Our target is an adenosine deaminase domain-containing protein from Pentapetalae, a large group of flowering plants, and the sequence may cover just one domain. The site we are looking at is a mostly helical surface where charged side chains sit among hydrophobic ones.

Here is the target: MNREELEWCVSVPKVELHAHLNGSVRNSTLFELARVLGDKGVIVFSDVENVIMKDDRTLHEVFKLFDLIHILTTDHSTVTRITKEVIEDFAAENVVYLELRTTPKRNDSIGMSKRSYMDAVMEGLRAVSSVDVDYSPAGLKTNTFNGSMRKKMYVRFLLSIDRRESTEAAMETVKLALEMRDLGVVGIDLSGNPIVGNWSTFLPALKFAKEQGLYITLHCGECL

And here is the starting binder, a nanobody of 125 residues: EVQLVESGGGLVEAGGSLRLSCVASGLEVDLYNMAWFRQVPGQEREFVSHISAVEDRTYYADSVKGRFTISRDNAKNAMYLQMNELKPDDTAVYYCAAAKIGYRPSLDPSDYLFWGQGTQVTVSS

Predicted complex (target, then binder):
Amino acid sequence: MNREELEWCVSVPKVELHAHLNGSVRNSTLFELARVLGDKGVIVFSDVENVIMKDDRTLHEVFKLFDLIHILTTDHSTVTRITKEVIEDFAAENVVYLELRTTPKRNDSIGMSKRSYMDAVMEGLRAVSSVDVDYSPAGLKTNTFNGSMRKKMYVRFLLSIDRRESTEAAMETVKLALEMRDLGVVGIDLSGNPIVGNWSTFLPALKFAKEQGLYITLHCGECL
Amino acid sequence: EVQLVESGGGLVEAGGSLRLSCVASGLEVDLYNMAWFRQVPGQEREFVSHISAVEDRTYYADSVKGRFTISRDNAKNAMYLQMNELKPDDTAVYYCAAAKIGYRPSLDPSDYLFWGQGTQVTVSS
């Protein structure tokens, strides 16, 4: 792509659907987080460096990267930071409508529940200052400023069910999505490694989500 | 058809305890936000306590905080209200109610879809 074509592509208003929060993290942020955790002995830094540096990843390597990012996102402040950065980066590419999908994390050792994970996500969204973000269907929770000339960007969320999760864990994610509909959660996503899990495990949760009016998406990472 | 059936009411002396139960049929208590309301004759129903379907988060009216505990038993499809340190002012008909999952507890009876028939609690001085 020549320079003129690249500049045009960046400038065009865009819709970005189903972007994976963890798949959109800046490489510089990933390295910083990995260095901190490597220094603490939580991870082996060479594993992170090897995975992050690849430009042409296979599907299997993409899932390894997501698993590594999951390990790297070890506290609420990191989730908040990543969410803010991802939204701002899409805004800089002139995305005007963004749907982010994320898998809410439970980690009792650090006091993280699926709800507190999503609270951290929403804190990151509210911290965005480069554009006016609209995330509420009622319009009451906007970043509108008096006399602002900033662009408006719509952000909505899908809560992902990981194929490795139990029926109970999937149902908790659906209940959380319903509780957070007024904060821009619009649906449920079923994603993760396609060779893991049984479809019937998720049927109760997906049926309930559909009955309650949530959108449902299915992401097959293999698509072969 | 949804039914909510309260039990456990009765007469108790001030300072005593009662445990109210709400057994549901036609709905699963873990898929709803559940609440207790109470009503004295001639007055409007008063919010008492709420338990969310998400992470069993609880909320209490100021008049009962520290004395009442709401809980849920999904295996029995039941909700409970443990009432300790009862006062004559706690005398009322207690109602179990269910609402769709929402962001915050609703204090407004009109937000609740299903109601029980009530159980009388009487606290003597």
């Amino acid at each position: 792509m020549n320079r003129e074509e690249l500049e045009w592509c960046v400038s065009v208003p865009k819709v970005e659907l189903h972007a994976h929060l963890n798949g959109s993290v800046r490489n510089s942020t990933l390295f910083e987080l990995a260095r901190v955790l490597g220094d603490k002995g939580v991870i082996v830094f060479s594993d992170v460096e090897n995975v992050i540096m690849k430009d042409d990843r296979t599907l299997h390597e993409v899932f390894k990267l997501f698993d590594l990012i999951h390990i790297l996102t070890t506290d609420h402040s990191t989730v908040t930071r990543i969410t803010k950065e991802v939204i701002e980066d899409f805004a800089a590419e002139n995305v005007v409508y963004l749907e982010l999908r994320t898998t809410p994390k439970r980690n009792d050792s650090i006091g993280m529940s699926k709800r507190s994970y999503m609270d951290a996500v929403m804190e990151g969204l509210r911290a965005v200052s480069s554009v006016d973000v609209d995330y509420s269907p009622a319009g009451l929770k906007t970043n509108t400023f008096n006399g602002s000339m900033r662009k408006k960007m719509y952000v909505r969320f899908l809560l992902s069910i990981d194929r490795r999760e139990s029926t109970e864990a999937a149902m908790e994610t659906v209940k959380l999505a319903l509780e957070m509909r007024d904060l821009g959660v619009v649906g449920i996503d079923l994603s993760g490694n396609p060779i893991v899990g049984n479809w019937s495990t998720f049927l109760p949760a997906l049926k309930f989500a559909k009955e309650q009016g949530l959108y449902i998406t299915l992401h097959c990472g293999e698509c072969l | 058809e949804v039914q909510l059936v309260e039990s456990g009411g009765g007469l108790v002396e001030a300072g005593g305890s009662l445990r109210l139960s709400c057994v549901a049929s036609g709905l699963e208590v873990d898929l709803y936000n559940m609440a207790w309301f109470r009503q004295v004759p001639g007055q409007e129903r008063e919010f008492v306590s709420h338990i969310s379907a998400v992470e069993d988060r609880t909320y209490y009216a100021d008049s009962v905080k520290g004395r009442f505990t709401i809980s849920r038993d999904n295996a029995k499809n039941a909700m409970y209200l443990q009432m300790n340190e009862l006062k004559p002012d706690d005398t009322a008909v207690y109602y179990c109610a269910a609402a769709k999952i929402g962001y915050r507890p609703s204090l407004d009876p009109s937000d609740y879809l299903f109601w029980g028939q009530g159980t009388q609690v009487t606290v003597s001085s």

Every structure and verdict on binding here is a computed prediction about the interface, with no experiment behind it. Numbering runs sequentially along each chain and follows no antibody scheme.

At the start, all three binding loops take part. In CDR1, Asp30 pairs with target Lys175, and Leu31 rests on target Met171 and Phe208. In CDR2, Ser52 hydrogen-bonds to target Glu179, Val54 lies against target Lys175, Leu176 and Glu179, and Glu55 and Arg57 sit by target Arg115. In CDR3, Ile101 meets the helix carrying target Lys175, and Tyr103 touches target Leu183. We compare each candidate with the best design so far, which I call the reference.

The first candidate, E55Q in CDR2, is predicted to be strongly affinity-lowering. Binder Glu55 hydrogen-bonds to target Ser113 and the backbone of Arg115, and also leans against that arginine. With glutamine, the nanobody has no reliable placement on the target. The two side chains are nearly the same shape, so the negative charge is probably what matters.

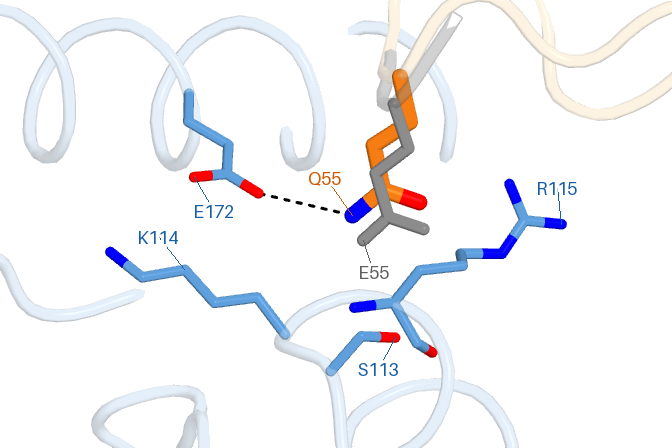
E55Q is shown with the old side chain in gray, the new one in orange, and target Ser113, Lys114, Arg115 and Glu172 in blue. The close-ups each come from a single predicted structure, whose polar contacts are dashed; the text counts only contacts that most of the models share.

Introduce E55I/Y103M and what you get is a steep decline in predicted binding. Isoleucine cannot make the side-chain hydrogen bonds of binder Glu55, and methionine replaces the aromatic residue beside target Leu183. No dependable complex emerges, and we cannot divide the blame between the edits.

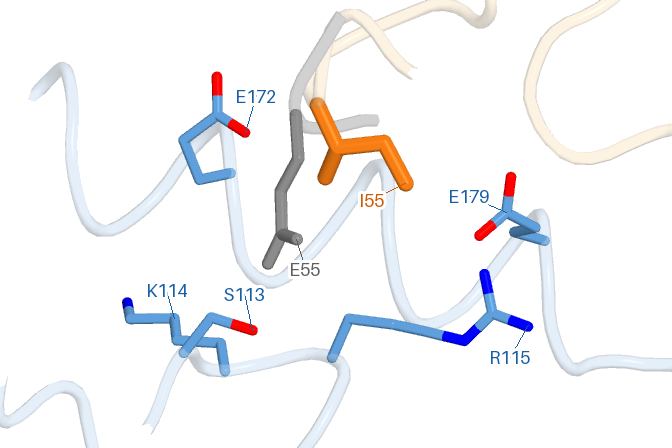
Here we see E55I, with the candidate laid onto the reference's pose, near target Ser113, Lys114 and Arg115.

Introducing D30W/A99K is expected to raise binding to the target. Binder Trp30 gives up the aspartate's salt bridge to target Lys175, keeps the backbone hydrogen bond to it, and settles against Met171, a suitable partner for a large ring. Binder Ala53 also gains a backbone hydrogen bond to Lys175. Position 99, in CDR3, has no consistent target contact before or after. That makes tryptophan the tempting explanation, but the edits come together, and both go forward in the new reference.

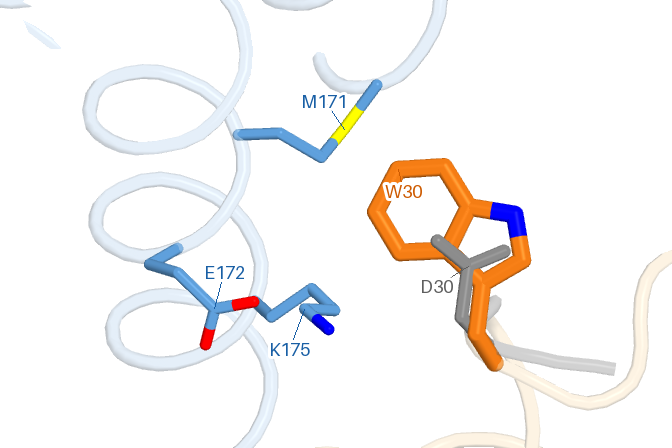
D30W appears beside target Met171, Glu172 and Lys175.

Candidate K100T/Y103F, in CDR3, is modelled as strongly affinity-lowering. In the reference, binder Lys100 has no lasting contact with the target, while Tyr103 touches target Leu183 and shares a backbone-to-backbone hydrogen bond with Glu179. The edited nanobody cannot be placed with confidence. The lost hydroxyl may matter, or the lysine may support the loop, but those contacts do not tell us which.

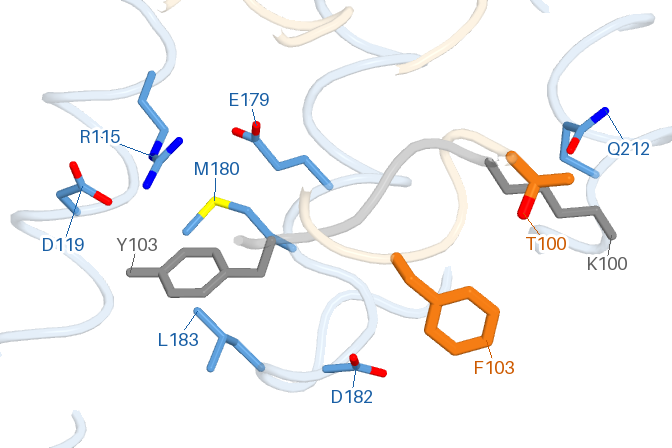
K100T/Y103F is overlaid on the reference's pose, with target residues including Asp119, Glu179, Met180 and Leu183.

Introduce W30D/K100P and you get a large drop in computed binding. Restoring aspartate removes the ring that lies against target Met171, proline constrains the CDR3 backbone, and no convincing bound arrangement remains. Since the starting design docks with Asp30, I suspect the proline, although it is not tested alone.

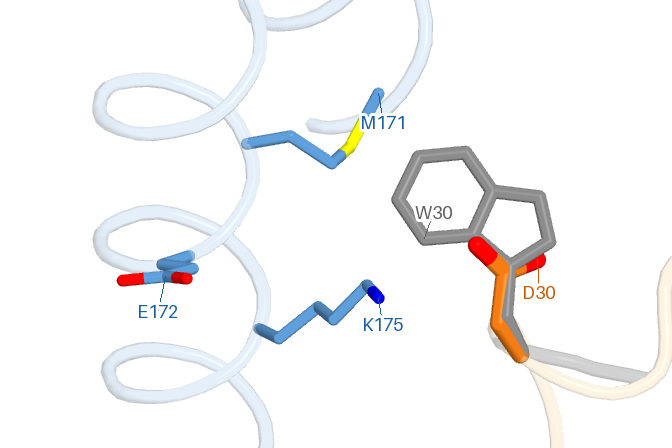
This view shows W30D with target Met171, Glu172 and Lys175.

Introducing A53V is predicted to lower binding sharply. Binder Ala53, in CDR2, hydrogen-bonds through its backbone to target Lys175. Valine has the same backbone groups, yet the complex becomes uncertain. A plausible reading is that a branched side chain crowds a loop that needs to approach the helix closely.

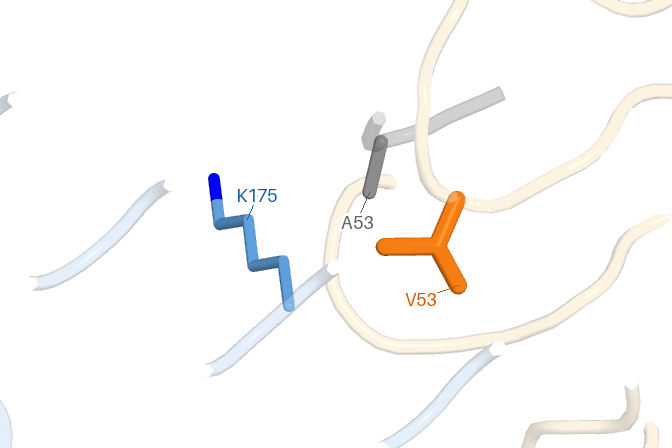
A53V is drawn next to target Lys175.

Candidate S52D comes out as affinity-enhancing in the prediction. Binder Ser52 hydrogen-bonds to target Glu179, whereas aspartate forms a salt bridge with target Arg115. Nearby, binder Val54 gains both a backbone hydrogen bond and packing with that arginine. There is a possible cost, because Asp52 sits close to the negative Glu179, but the gains around Arg115 seem to outweigh it. Asp52 joins Trp30 and Lys99 in the reference.

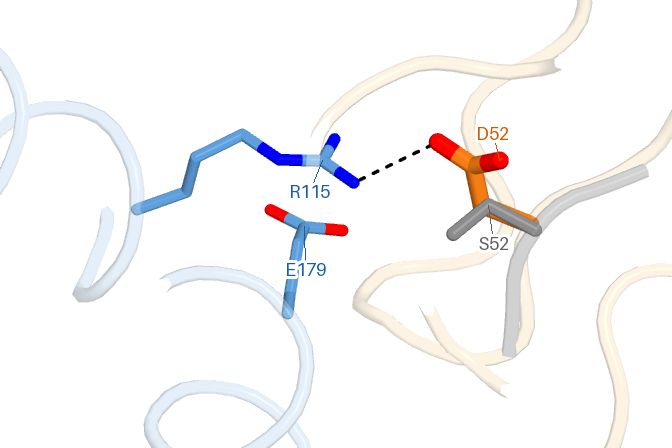
Here is S52D with target Arg115 and Glu179.

Make the edits E55F/Y103P and the result is a severe decline in modelled binding. Binder Glu55 by now hydrogen-bonds to target Ser113 and the backbones of both Lys114 and Arg115, which a phenyl ring cannot do. Proline at 103 removes the aromatic ring beside target Leu183 and could disrupt the backbone bond to Glu179. We are left without a trustworthy pose, and either edit could be responsible.

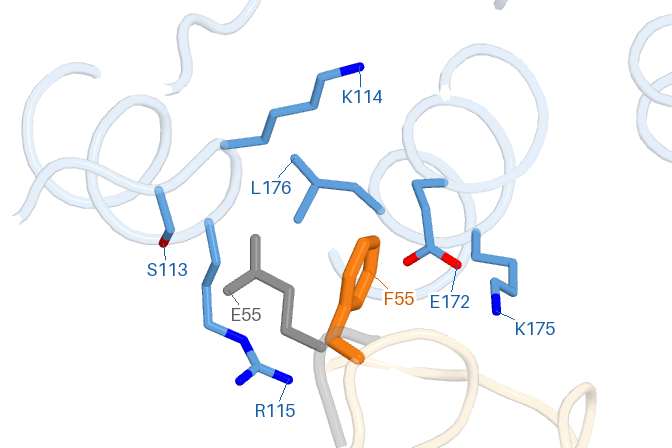
E55F is superimposed on the reference's pose, among target residues including Ser113, Lys114 and Arg115.

Introducing I101W is expected to weaken binding greatly. Binder Ile101 fits against target Lys175, Leu178 and Glu179, where the carbon stems of the charged residues can offer a nonpolar surface. With tryptophan, the nanobody finds no clear seat. The ring is probably too bulky for this spot.

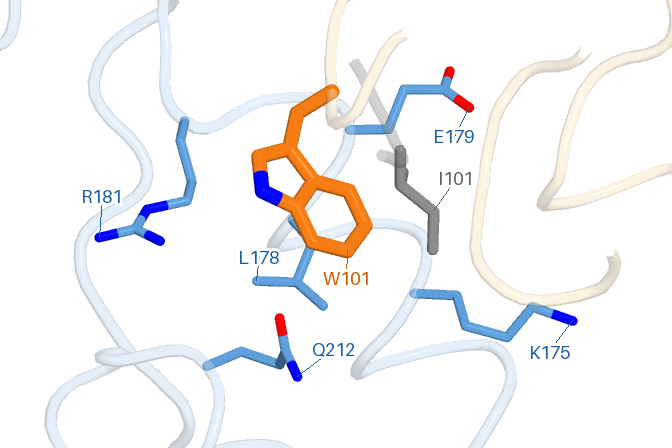
I101W is shown with target Lys175, Leu178, Glu179, Arg181 and Gln212.

Candidate I101V/Y103Q is computed to be affinity-lowering. The smaller Val101 still reaches target Lys175 but loses Leu178 and Glu179. Gln103 only grazes Glu179, without the tyrosine's backbone bond or its contact with Leu183. Other loops respond too: binder Val54 loses its hold on target Arg115, while Glu55 gains a salt bridge to target Arg106 and Trp30 leans on Lys175. Those additions apparently fail to make up for the losses.

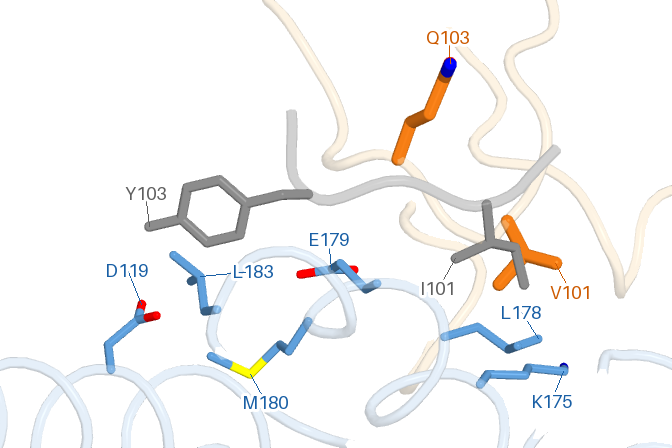
I101V/Y103Q appears alongside target Asp119, Lys175, Leu178, Glu179, Met180 and Leu183.

Introduce G102R and what you get is a decline in predicted binding. Binder Gly102, in CDR3, hardly meets target Glu179, whereas arginine forms a salt bridge with target Asp182. That looks like a gain, so the contacts do not explain the outcome. Perhaps restraining and partly dehydrating a long, charged side chain costs more than the pairing returns.

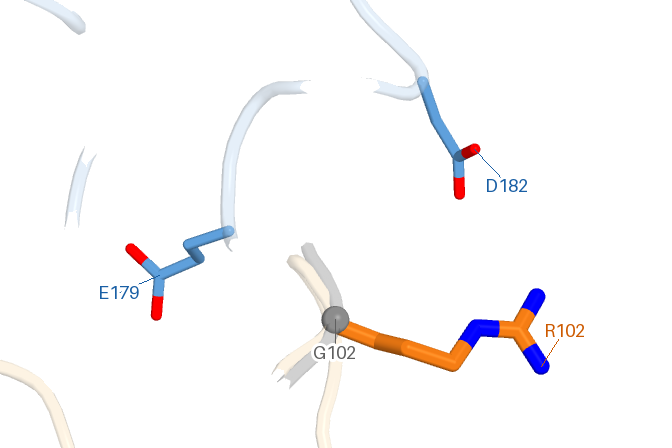
This close-up shows G102R with target Glu179 and Asp182.

Introducing E55Y is predicted to cut binding heavily. Tyrosine replaces the compact carboxylate that bonds to target Ser113 and the backbones of Lys114 and Arg115, and no reliable complex results. Glutamine also fares badly on its own here, so the simplest inference is that a neutral polar group cannot stand in for the charge.

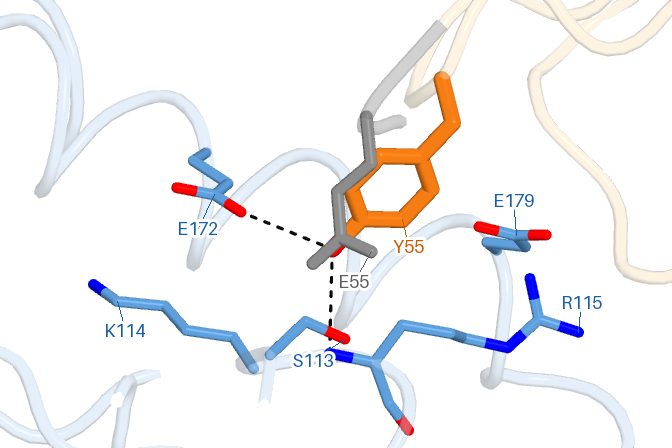
E55Y is drawn with target Ser113, Lys114, Arg115, Glu172 and Glu179.

Candidate V54N is strongly affinity-lowering in the model. Binder Val54 nestles among target Arg115, Lys175, Leu176 and Glu179. Of these, asparagine keeps only Lys175, and it adds a hydrogen bond to the backbone of target Glu172. Binder Asp52 loses its salt bridge, and Glu55 loses its bonds to target Ser113 and Lys114, pairing with Arg115 but approaching the negative Glu172. Although Ile101 picks up target Phe208, the valine's packing appears to be what keeps CDR2 aligned.

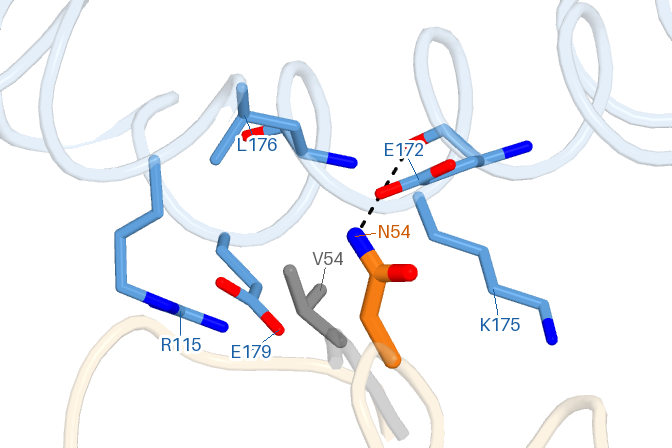
Here we see V54N among target Arg115, Glu172, Lys175, Leu176 and Glu179.

Introduce G102S and you get an improvement in predicted binding. Serine, like glycine, only brushes target Glu179. The difference appears next door, where binder Tyr103 gains a hydrogen bond to target Asp119 and packing against Met180. A small side chain may steer the loop into a useful shape in a way the much larger arginine does not. This edit is kept.

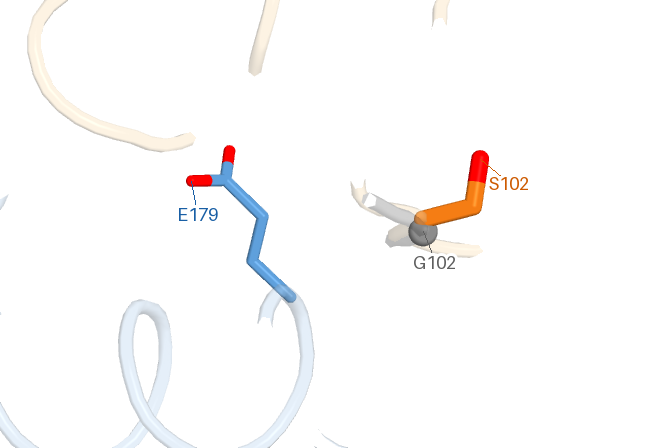
G102S is shown beside target Glu179.

That makes D30W/S52D/A99K/G102S the best design overall. Its predicted binding is far better than that of the start, with moderate confidence in the modelled interface.

Here is its sequence: EVQLVESGGGLVEAGGSLRLSCVASGLEVWLYNMAWFRQVPGQEREFVSHIDAVEDRTYYADSVKGRFTISRDNAKNAMYLQMNELKPDDTAVYYCAAKKISYRPSLDPSDYLFWGQGTQVTVSS

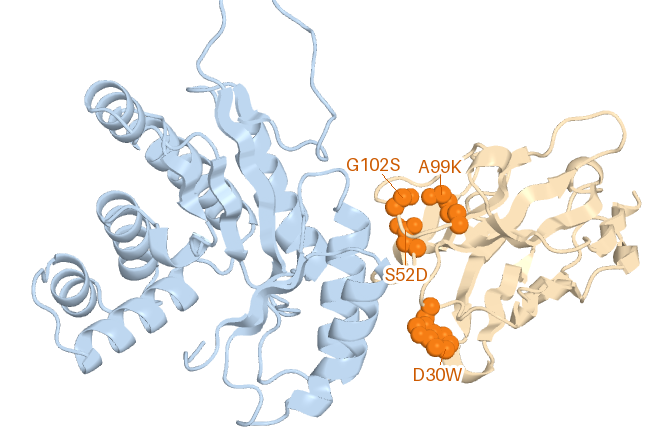
The whole final complex has the target in pale blue and the binder in pale orange, with the side chains that differ from the start as orange spheres.

So what does this target want? The predictions favor a CDR2 fitted around target Arg115: aspartate at binder position 52 for the salt bridge, a small alanine at 53, a compact hydrophobic valine at 54, and glutamate at 55 to bond with target Ser113 and the neighboring backbone. In CDR3, they favor isoleucine at 101 against the helix, serine at 102, and tyrosine at 103 reaching target Asp119, Glu179, Met180 and Leu183. In CDR1, Leu31 supplies hydrophobic contact with target Lys175 and Phe208. Binder Trp30 and Lys99 are supported only as a pair, and in the final model Trp30 retains just its backbone bond to Lys175.

The predictions argue against removing the charge at 55, putting a polar amide at 54, or placing bulky residues at 53, 101 or 102. Replacing Lys100 or Tyr103 also looks risky, though those edits always come with another. And they favor checking the whole interface after each edit, because a new salt bridge can accompany a poorer design, while a residue that scarcely meets the target may help through its neighbor.